# Editing a minibinder against ribosome-binding factor A

Target, ribosome-binding factor A: MKRVESLIREQVSFLIMNREIKDPRINSLLSITIVKVSNDLASAKLYVSGLEGEAKLKKSVDAMNHAAGFIQNRIGRQMKMRLTPKLHFYPDTSVRDGIMLNQKIDSLLHDKSKESES

Starting binder: MSKKEKDQILLKKLKKIYLKDVKKAKKIVKKWKKLYGSPDNENPFEDLFEVLDLVAKSFREAKNLKEIEGINKFFNLAVDNFKAVALLLKRLQQ

Here is the predicted structure of the unmutated complex.
Amino acid sequence: MKRVESLIREQVSFLIMNREIKDPRINSLLSITIVKVSNDLASAKLYVSGLEGEAKLKKSVDAMNHAAGFIQNRIGRQMKMRLTPKLHFYPDTSVRDGIMLNQKIDSLLHDKSKESES
Amino acid sequence: MSKKEKDQILLKKLKKIYLKDVKKAKKIVKKWKKLYGSPDNENPFEDLFEVLDLVAKSFREAKNLKEIEGINKFFNLAVDNFKAVALLLKRLQQ
Repeated sequence: MKRVESLIREQVSFLIMNREIKDPRINSLLSITIVKVSNDLASAKLYVSGLEGEAKLKKSVDAMNHAAGFIQNRIGRQMKMRLTPKLHFYPDTSVRDGIMLNQKIDSLLHDKSKESES
Repeated sequence: MSKKEKDQILLKKLKKIYLKDVKKAKKIVKKWKKLYGSPDNENPFEDLFEVLDLVAKSFREAKNLKEIEGINKFFNLAVDNFKAVALLLKRLQQ
């Protein structure tokens, strides 16, 4: 699970940075924050952050979802996966739903988890 | 001294630190381009130089601590994503 999530992040990041997704709303000012793959490997959620404002981020996420079939096909070939997850892209909304988005970030900043003092 | 004045002093210090980090990142990207770049894979390196220039501009234009820390969070994410791409390109050379 964790290895598949890392490989998907690498492959999608490469497609963005190598300009292989032909949509002007998708550029290297986007960064993949978190990838969450379902237990059955049928779907993956990708959270996206951007240097530009929230309105542009939403448009970029729409473009990523529009290209999701293309991206899925490309990463499936590169990863040589028998089943490649369907991709769903979301804007980074950590201000609004920090718990949902920040699972790994909370792990890195874990000093606030009082119940894990055991 | 007021909290606003203390924050502005800290902001100026953080700008110096983070702009220095961007310069270091540019040097690392140049090294990686020499090691892992090819005619088929030049776009990731060229785009990252452009991103780093825009990050540096954003650091210089930051008005408060919230903005500069947000820019720094994005900068670190971009570098991490690039490290992942550089490792992918290294593996493809084998």

All structures and outcomes here are computed predictions, not laboratory measurements.

## Round 1: D47W, F74V and A78I

On binder helix 2, D47 forms a salt bridge with target R19 and a hydrogen bond with S28. On helix 3, F74 rests against target L29, G50 and L51, while A78 grazes S31.

The combination is predicted to be damaging. No reliable pose emerges, so no single edit can be blamed, though losing both a charge pair and an aromatic contact could be costly.

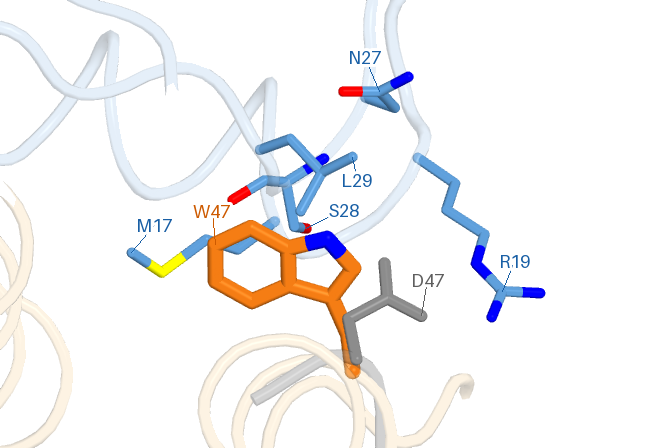
D47W overlaid on the earlier pose near target R19 and S28, with the old side chain gray, the new one orange and target residues blue. Only one of the repeated predictions is pictured each time, with dashes for its possible hydrogen bonds; some don't hold up in repeat predictions, and the text doesn't count them.

## Round 2: F74Y

This edit adds a hydroxyl to the ring lying against target L29, G50 and L51. The calculation disfavors it, and the pose is uncertain. In this background, the polar group may be hard to accommodate.

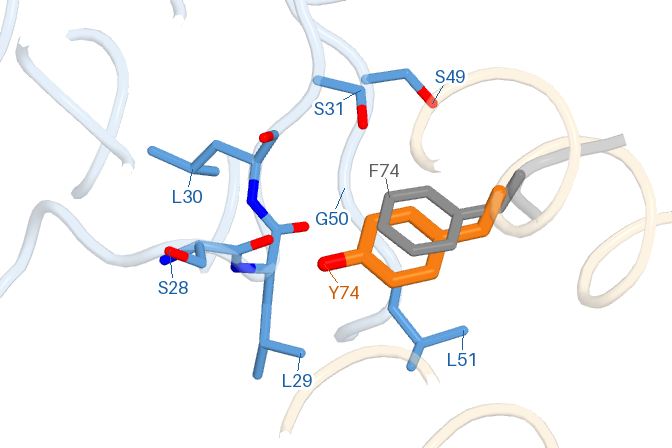
F74Y overlaid on the earlier pose near target L29, G50 and L51.

## Round 3: D47S

Serine replaces the aspartate that contacts target R19 and S28. The edit is expected to help greatly, and the variant becomes the incumbent.

S47 hydrogen-bonds to both those residues and to the backbone of target M17, against which it also packs. Binder L77 gains contact with target S31. A small polar group probably fits more closely here, outweighing the lost salt bridge.

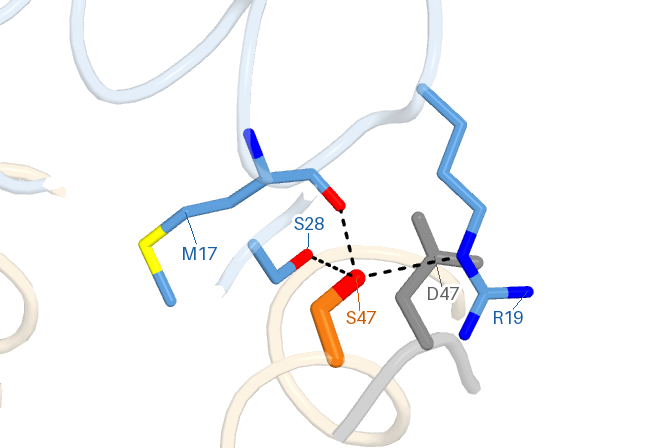
D47S with target M17, R19 and S28.

## Round 4: E69W

Binder E69, on helix 3, leans on target I105. Tryptophan here is predicted to be deleterious. It touches target L101 as well as I105, so the contacts alone do not explain the setback.

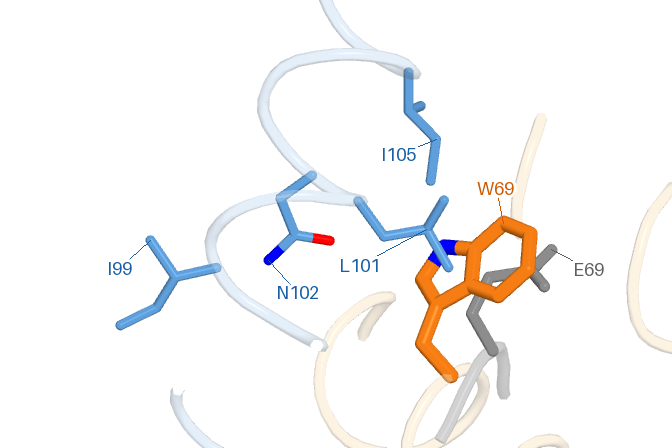
E69W with target L101 and I105.

## Round 5: L48M and D80R

Binder L48 only brushes target M17, and binder D80 scarcely reaches target R9. Together, the edits are predicted to be highly advantageous, and both are kept.

The pose shifts, M48 packs against target M17, and binder N43 loses its hydrogen bond to the target N18 backbone. R80 sits near the like charge of target R9. Better packing by the flexible methionine may outweigh that repulsion, but neither edit is tested alone.

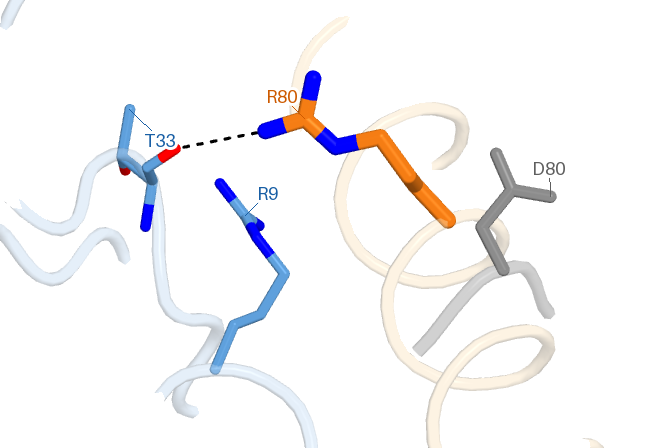
D80R with target R9 and T33.

## Round 6: V85Y

Binder V85, on helix 3, nestles against S13, F14 and M17 of a target helix. Tyrosine is expected to hurt badly. No dependable pose results; the ring is probably too large for the space valine fills.

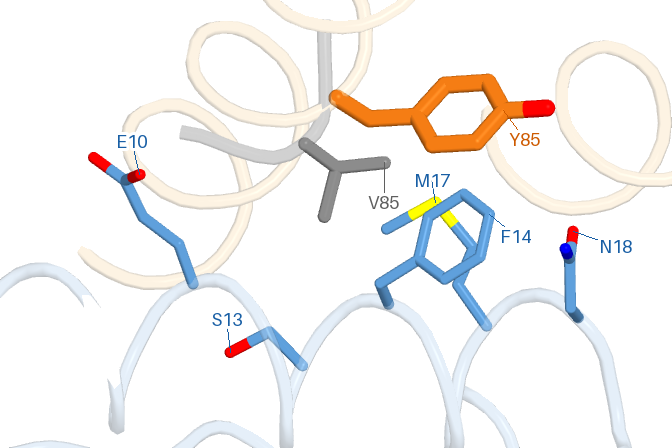
V85Y with target S13, F14 and M17.

## Round 7: N81H

Binder N81 hydrogen-bonds to target R9 and the I32 backbone, bridging a helix and a strand. Histidine is strongly disfavored by the calculation.

In a shifted pose, H81 instead hydrogen-bonds to target S13 and touches S31, while binder V51 loses target L29. The ring seems unable to reproduce the amide's bridging geometry.

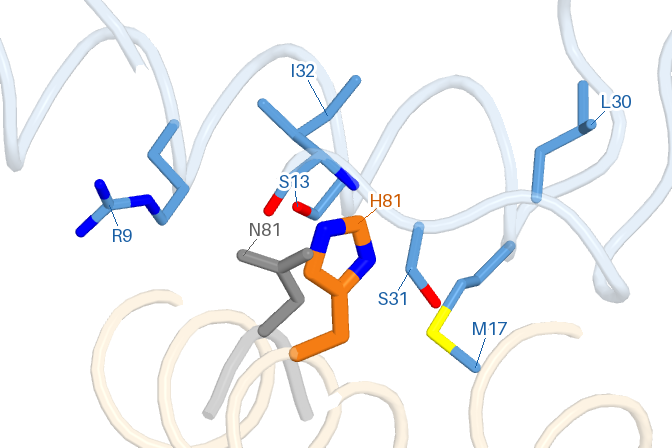
N81H with target R9, S13, S31 and I32.

## Round 8: L88Y

Binder L88, late in helix 3, lies against target F14. The edit is predicted to be neutral, so the incumbent stays.

Y88 keeps that contact, reaches target E10 and Q11, and hydrogen-bonds to Q78. There appears to be room for a ring, but the extra contacts bring no computed gain.

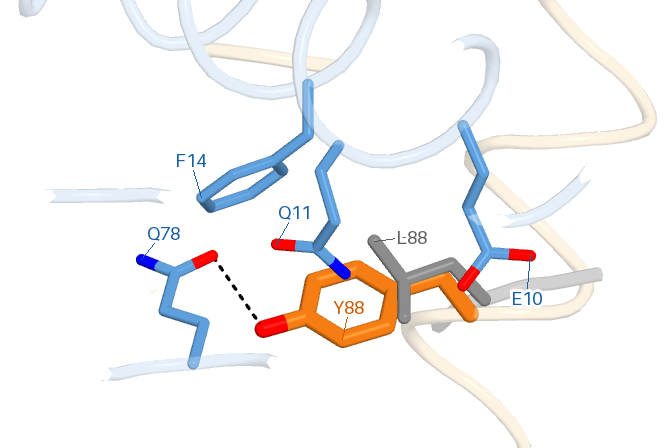
L88Y with target E10, Q11, F14 and Q78.

## Round 9: N81Y

Tyrosine now replaces the asparagine linking target R9 and the I32 backbone. It is predicted to be severely damaging, and the binder cannot be placed with confidence. Added bulk and loss of the amide are plausible causes.

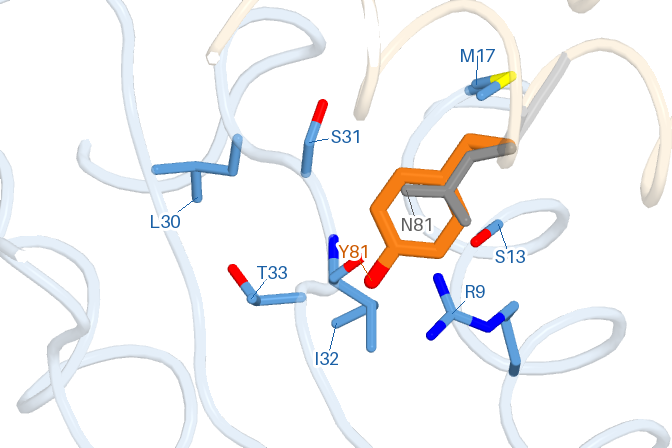
N81Y overlaid on the earlier pose near target R9, S13 and I32.

## Round 10: E42W and V51F

On binder helix 2, E42 has no lasting target contact, while V51 meets the target loop at S28 and L29. The calculation heavily disfavors this pair.

W42 finds no steady partner, and F51 touches only target L29. As the pose shifts, binder S47 loses its hydrogen bond to target S28, and binder F74 leaves L29. The ring at 51 may displace its neighbors, although W42 could contribute.

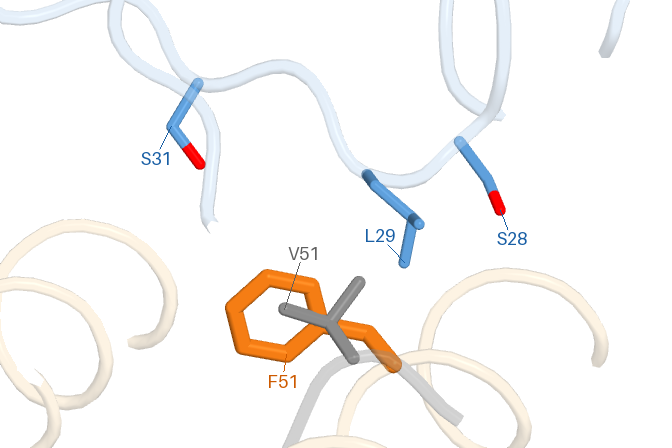
V51F with target S28, L29 and S31.

## Round 11: P44A

Binder P44, early in helix 2, contacts target F14 and N18. Alanine is predicted to be beneficial and joins the incumbent.

A44 keeps both contacts and adds target M17. The backbones of binder A44 and D40 now hydrogen-bond to target N18, while binder N41 and N43 reach target F14 and R19, respectively. Removing the rigid proline ring probably lets this whole stretch settle against the target, even though binder V51 loses target L29.

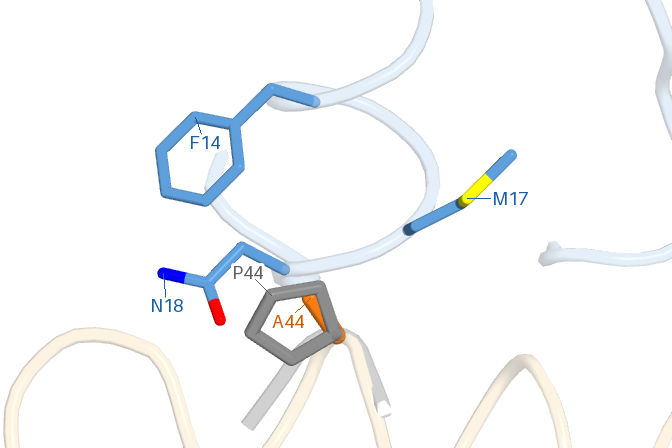
P44A near target F14, M17 and N18, with the old binder overlaid on the new pose.

## Round 12: N43K, A44V and L77T

Binder N43 touches target N18 and R19, A44 touches target F14, M17 and N18, and L77 lies across target S31 and T33. The set is predicted to be tolerated, without benefit, and is not kept.

K43 retains its contacts but approaches the positive target K22. V44 preserves the packing without the backbone hydrogen bond, and T77 touches only target T33. Gains elsewhere, including a hydrogen bond from binder E50 to target S28, may offset the losses.

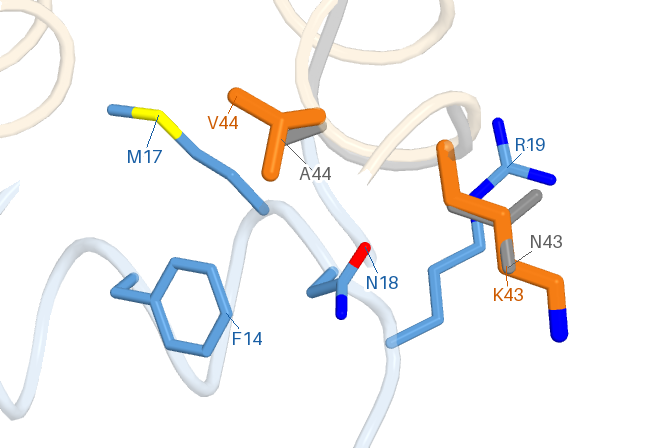
A44V and N43K near target F14, M17, N18 and R19, with the old binder overlaid on the new pose.

## Round 13: L54A, L77T and L87R

Binder L54 rests on target L29, L77 spans target S31 and T33, and L87 just skims target E10. This trio is expected to help, and all three edits carry forward.

R87 forms a salt bridge with target E10, T77 keeps target T33, and A54 makes only glancing contact. Binder F74 gains target S31 and S49, and binder N81 gains target S13. The charge pair or closer seating allowed by smaller side chains could be responsible; their effects are not separated.

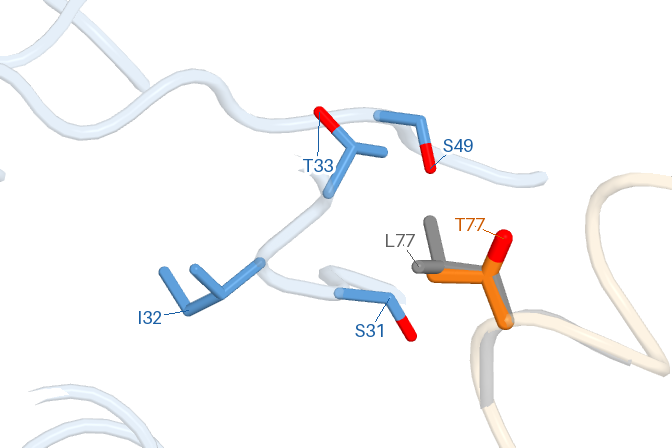
L77T near target S31 and T33, with the old binder overlaid on the new pose.

## Round 14: N43T

Binder N43 sits against target N18 and R19. Threonine is expected to make little difference, leaving the incumbent in place.

T43 keeps both contacts, and a shift in pose lets binder K73 hydrogen-bond to target S94. The amide at 43 appears dispensable.

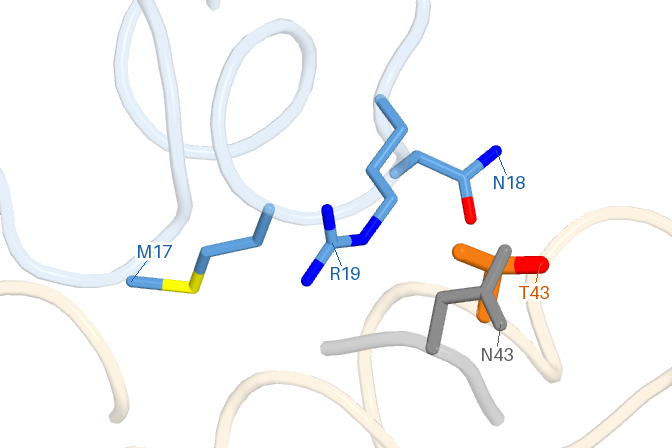
N43T with target N18 and R19.

## Round 15: I17K and F74Y

Binder I17, on helix 1, has no persistent target contact, whereas F74 now covers target L29, S31, S49, G50 and L51. The pair is predicted to be neutral and is not adopted.

K17 stays off the interface. Y74 packs against target G50 and L51 and hydrogen-bonds to the L29 backbone. The contrast with round 2 suggests that the intervening edits help accommodate the hydroxyl, though I17K may also matter.

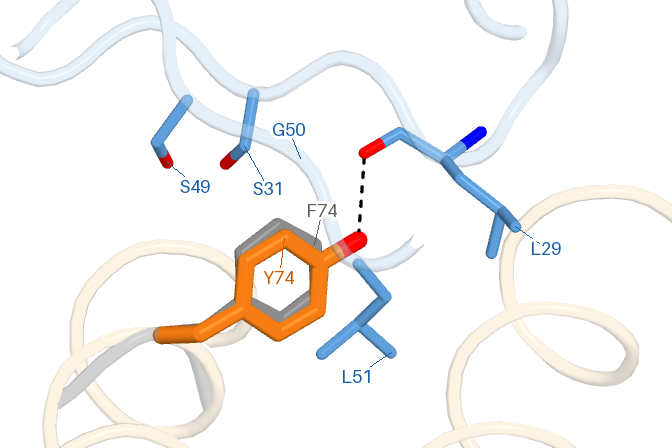
F74Y near target L29, G50 and L51, with the old binder overlaid on the new pose.

## Round 16: D40A, K73Y and N81Y

Binder loop residue D40 hydrogen-bonds through its backbone to target N18, and K73 grazes target D92, S94 and V95. Binder N81 still bridges target R9 and I32 while touching S13. The combination is predicted to be strongly deleterious.

A40 keeps the backbone bond, and Y73 hydrogen-bonds to target D92 and contacts V95 and M100. Y81 bonds to the target backbone at I32 and T33 but no longer hydrogen-bonds to R9. Given round 9, N81Y is the likeliest cause, despite its extensive packing.

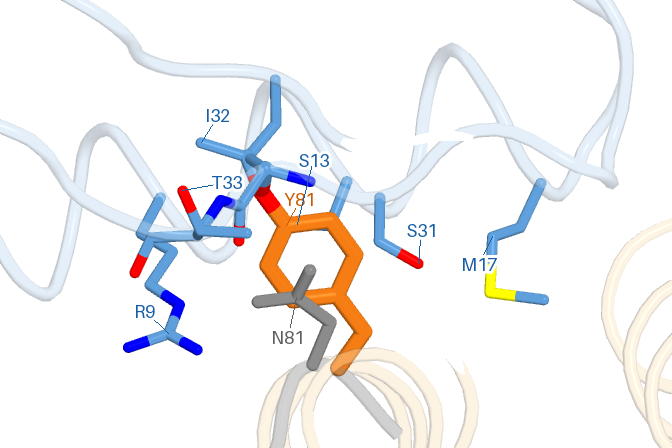
N81Y with target R9, S13, I32 and T33.

## What this target wants from a binder

The best design carries P44A, D47S, L48M, L54A, L77T, D80R and L87R. The calculation strongly favors it over the start and models its interface with confidence.

Final binder: MSKKEKDQILLKKLKKIYLKDVKKAKKIVKKWKKLYGSPDNENAFESMFEVLDAVAKSFREAKNLKEIEGINKFFNTAVRNFKAVARLLKRLQQ

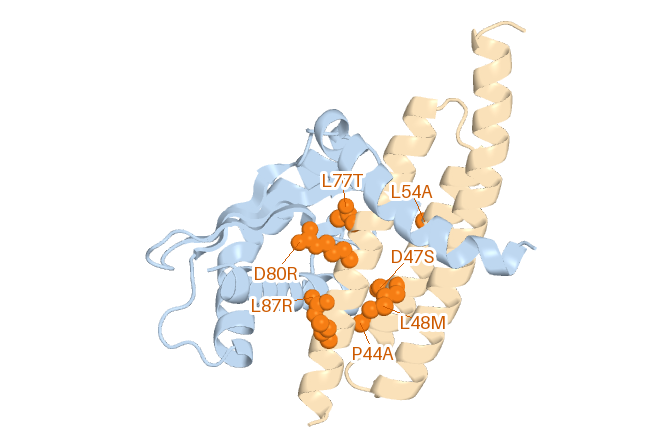
The final complex, with the target pale blue, the binder pale orange and side chains that differ from the start as orange spheres.

The predictions favor nonpolar cover for target F14 and M17, supplied by binder A44, M48, F82, V85, L88 and L89. Beside that patch, they prefer a small hydrogen-bonding serine at binder position 47, and alanine over proline at 44.

On binder helix 3, they favor asparagine at 81 to bridge target R9 and the I32 backbone, and an aromatic ring at 74 against target G50 and L51, with phenylalanine the safer choice. Binder arginines 87 and 91 complement target E10.

The main thing to avoid is added bulk in the middle of the interface. Rings at binder positions 81 and 85 are strongly disfavored, and combinations placing them at 47 or 51 also fare poorly, as does tryptophan at 69. Positions 43 and 88 are more forgiving, but extra contacts alone do not ensure better predicted binding.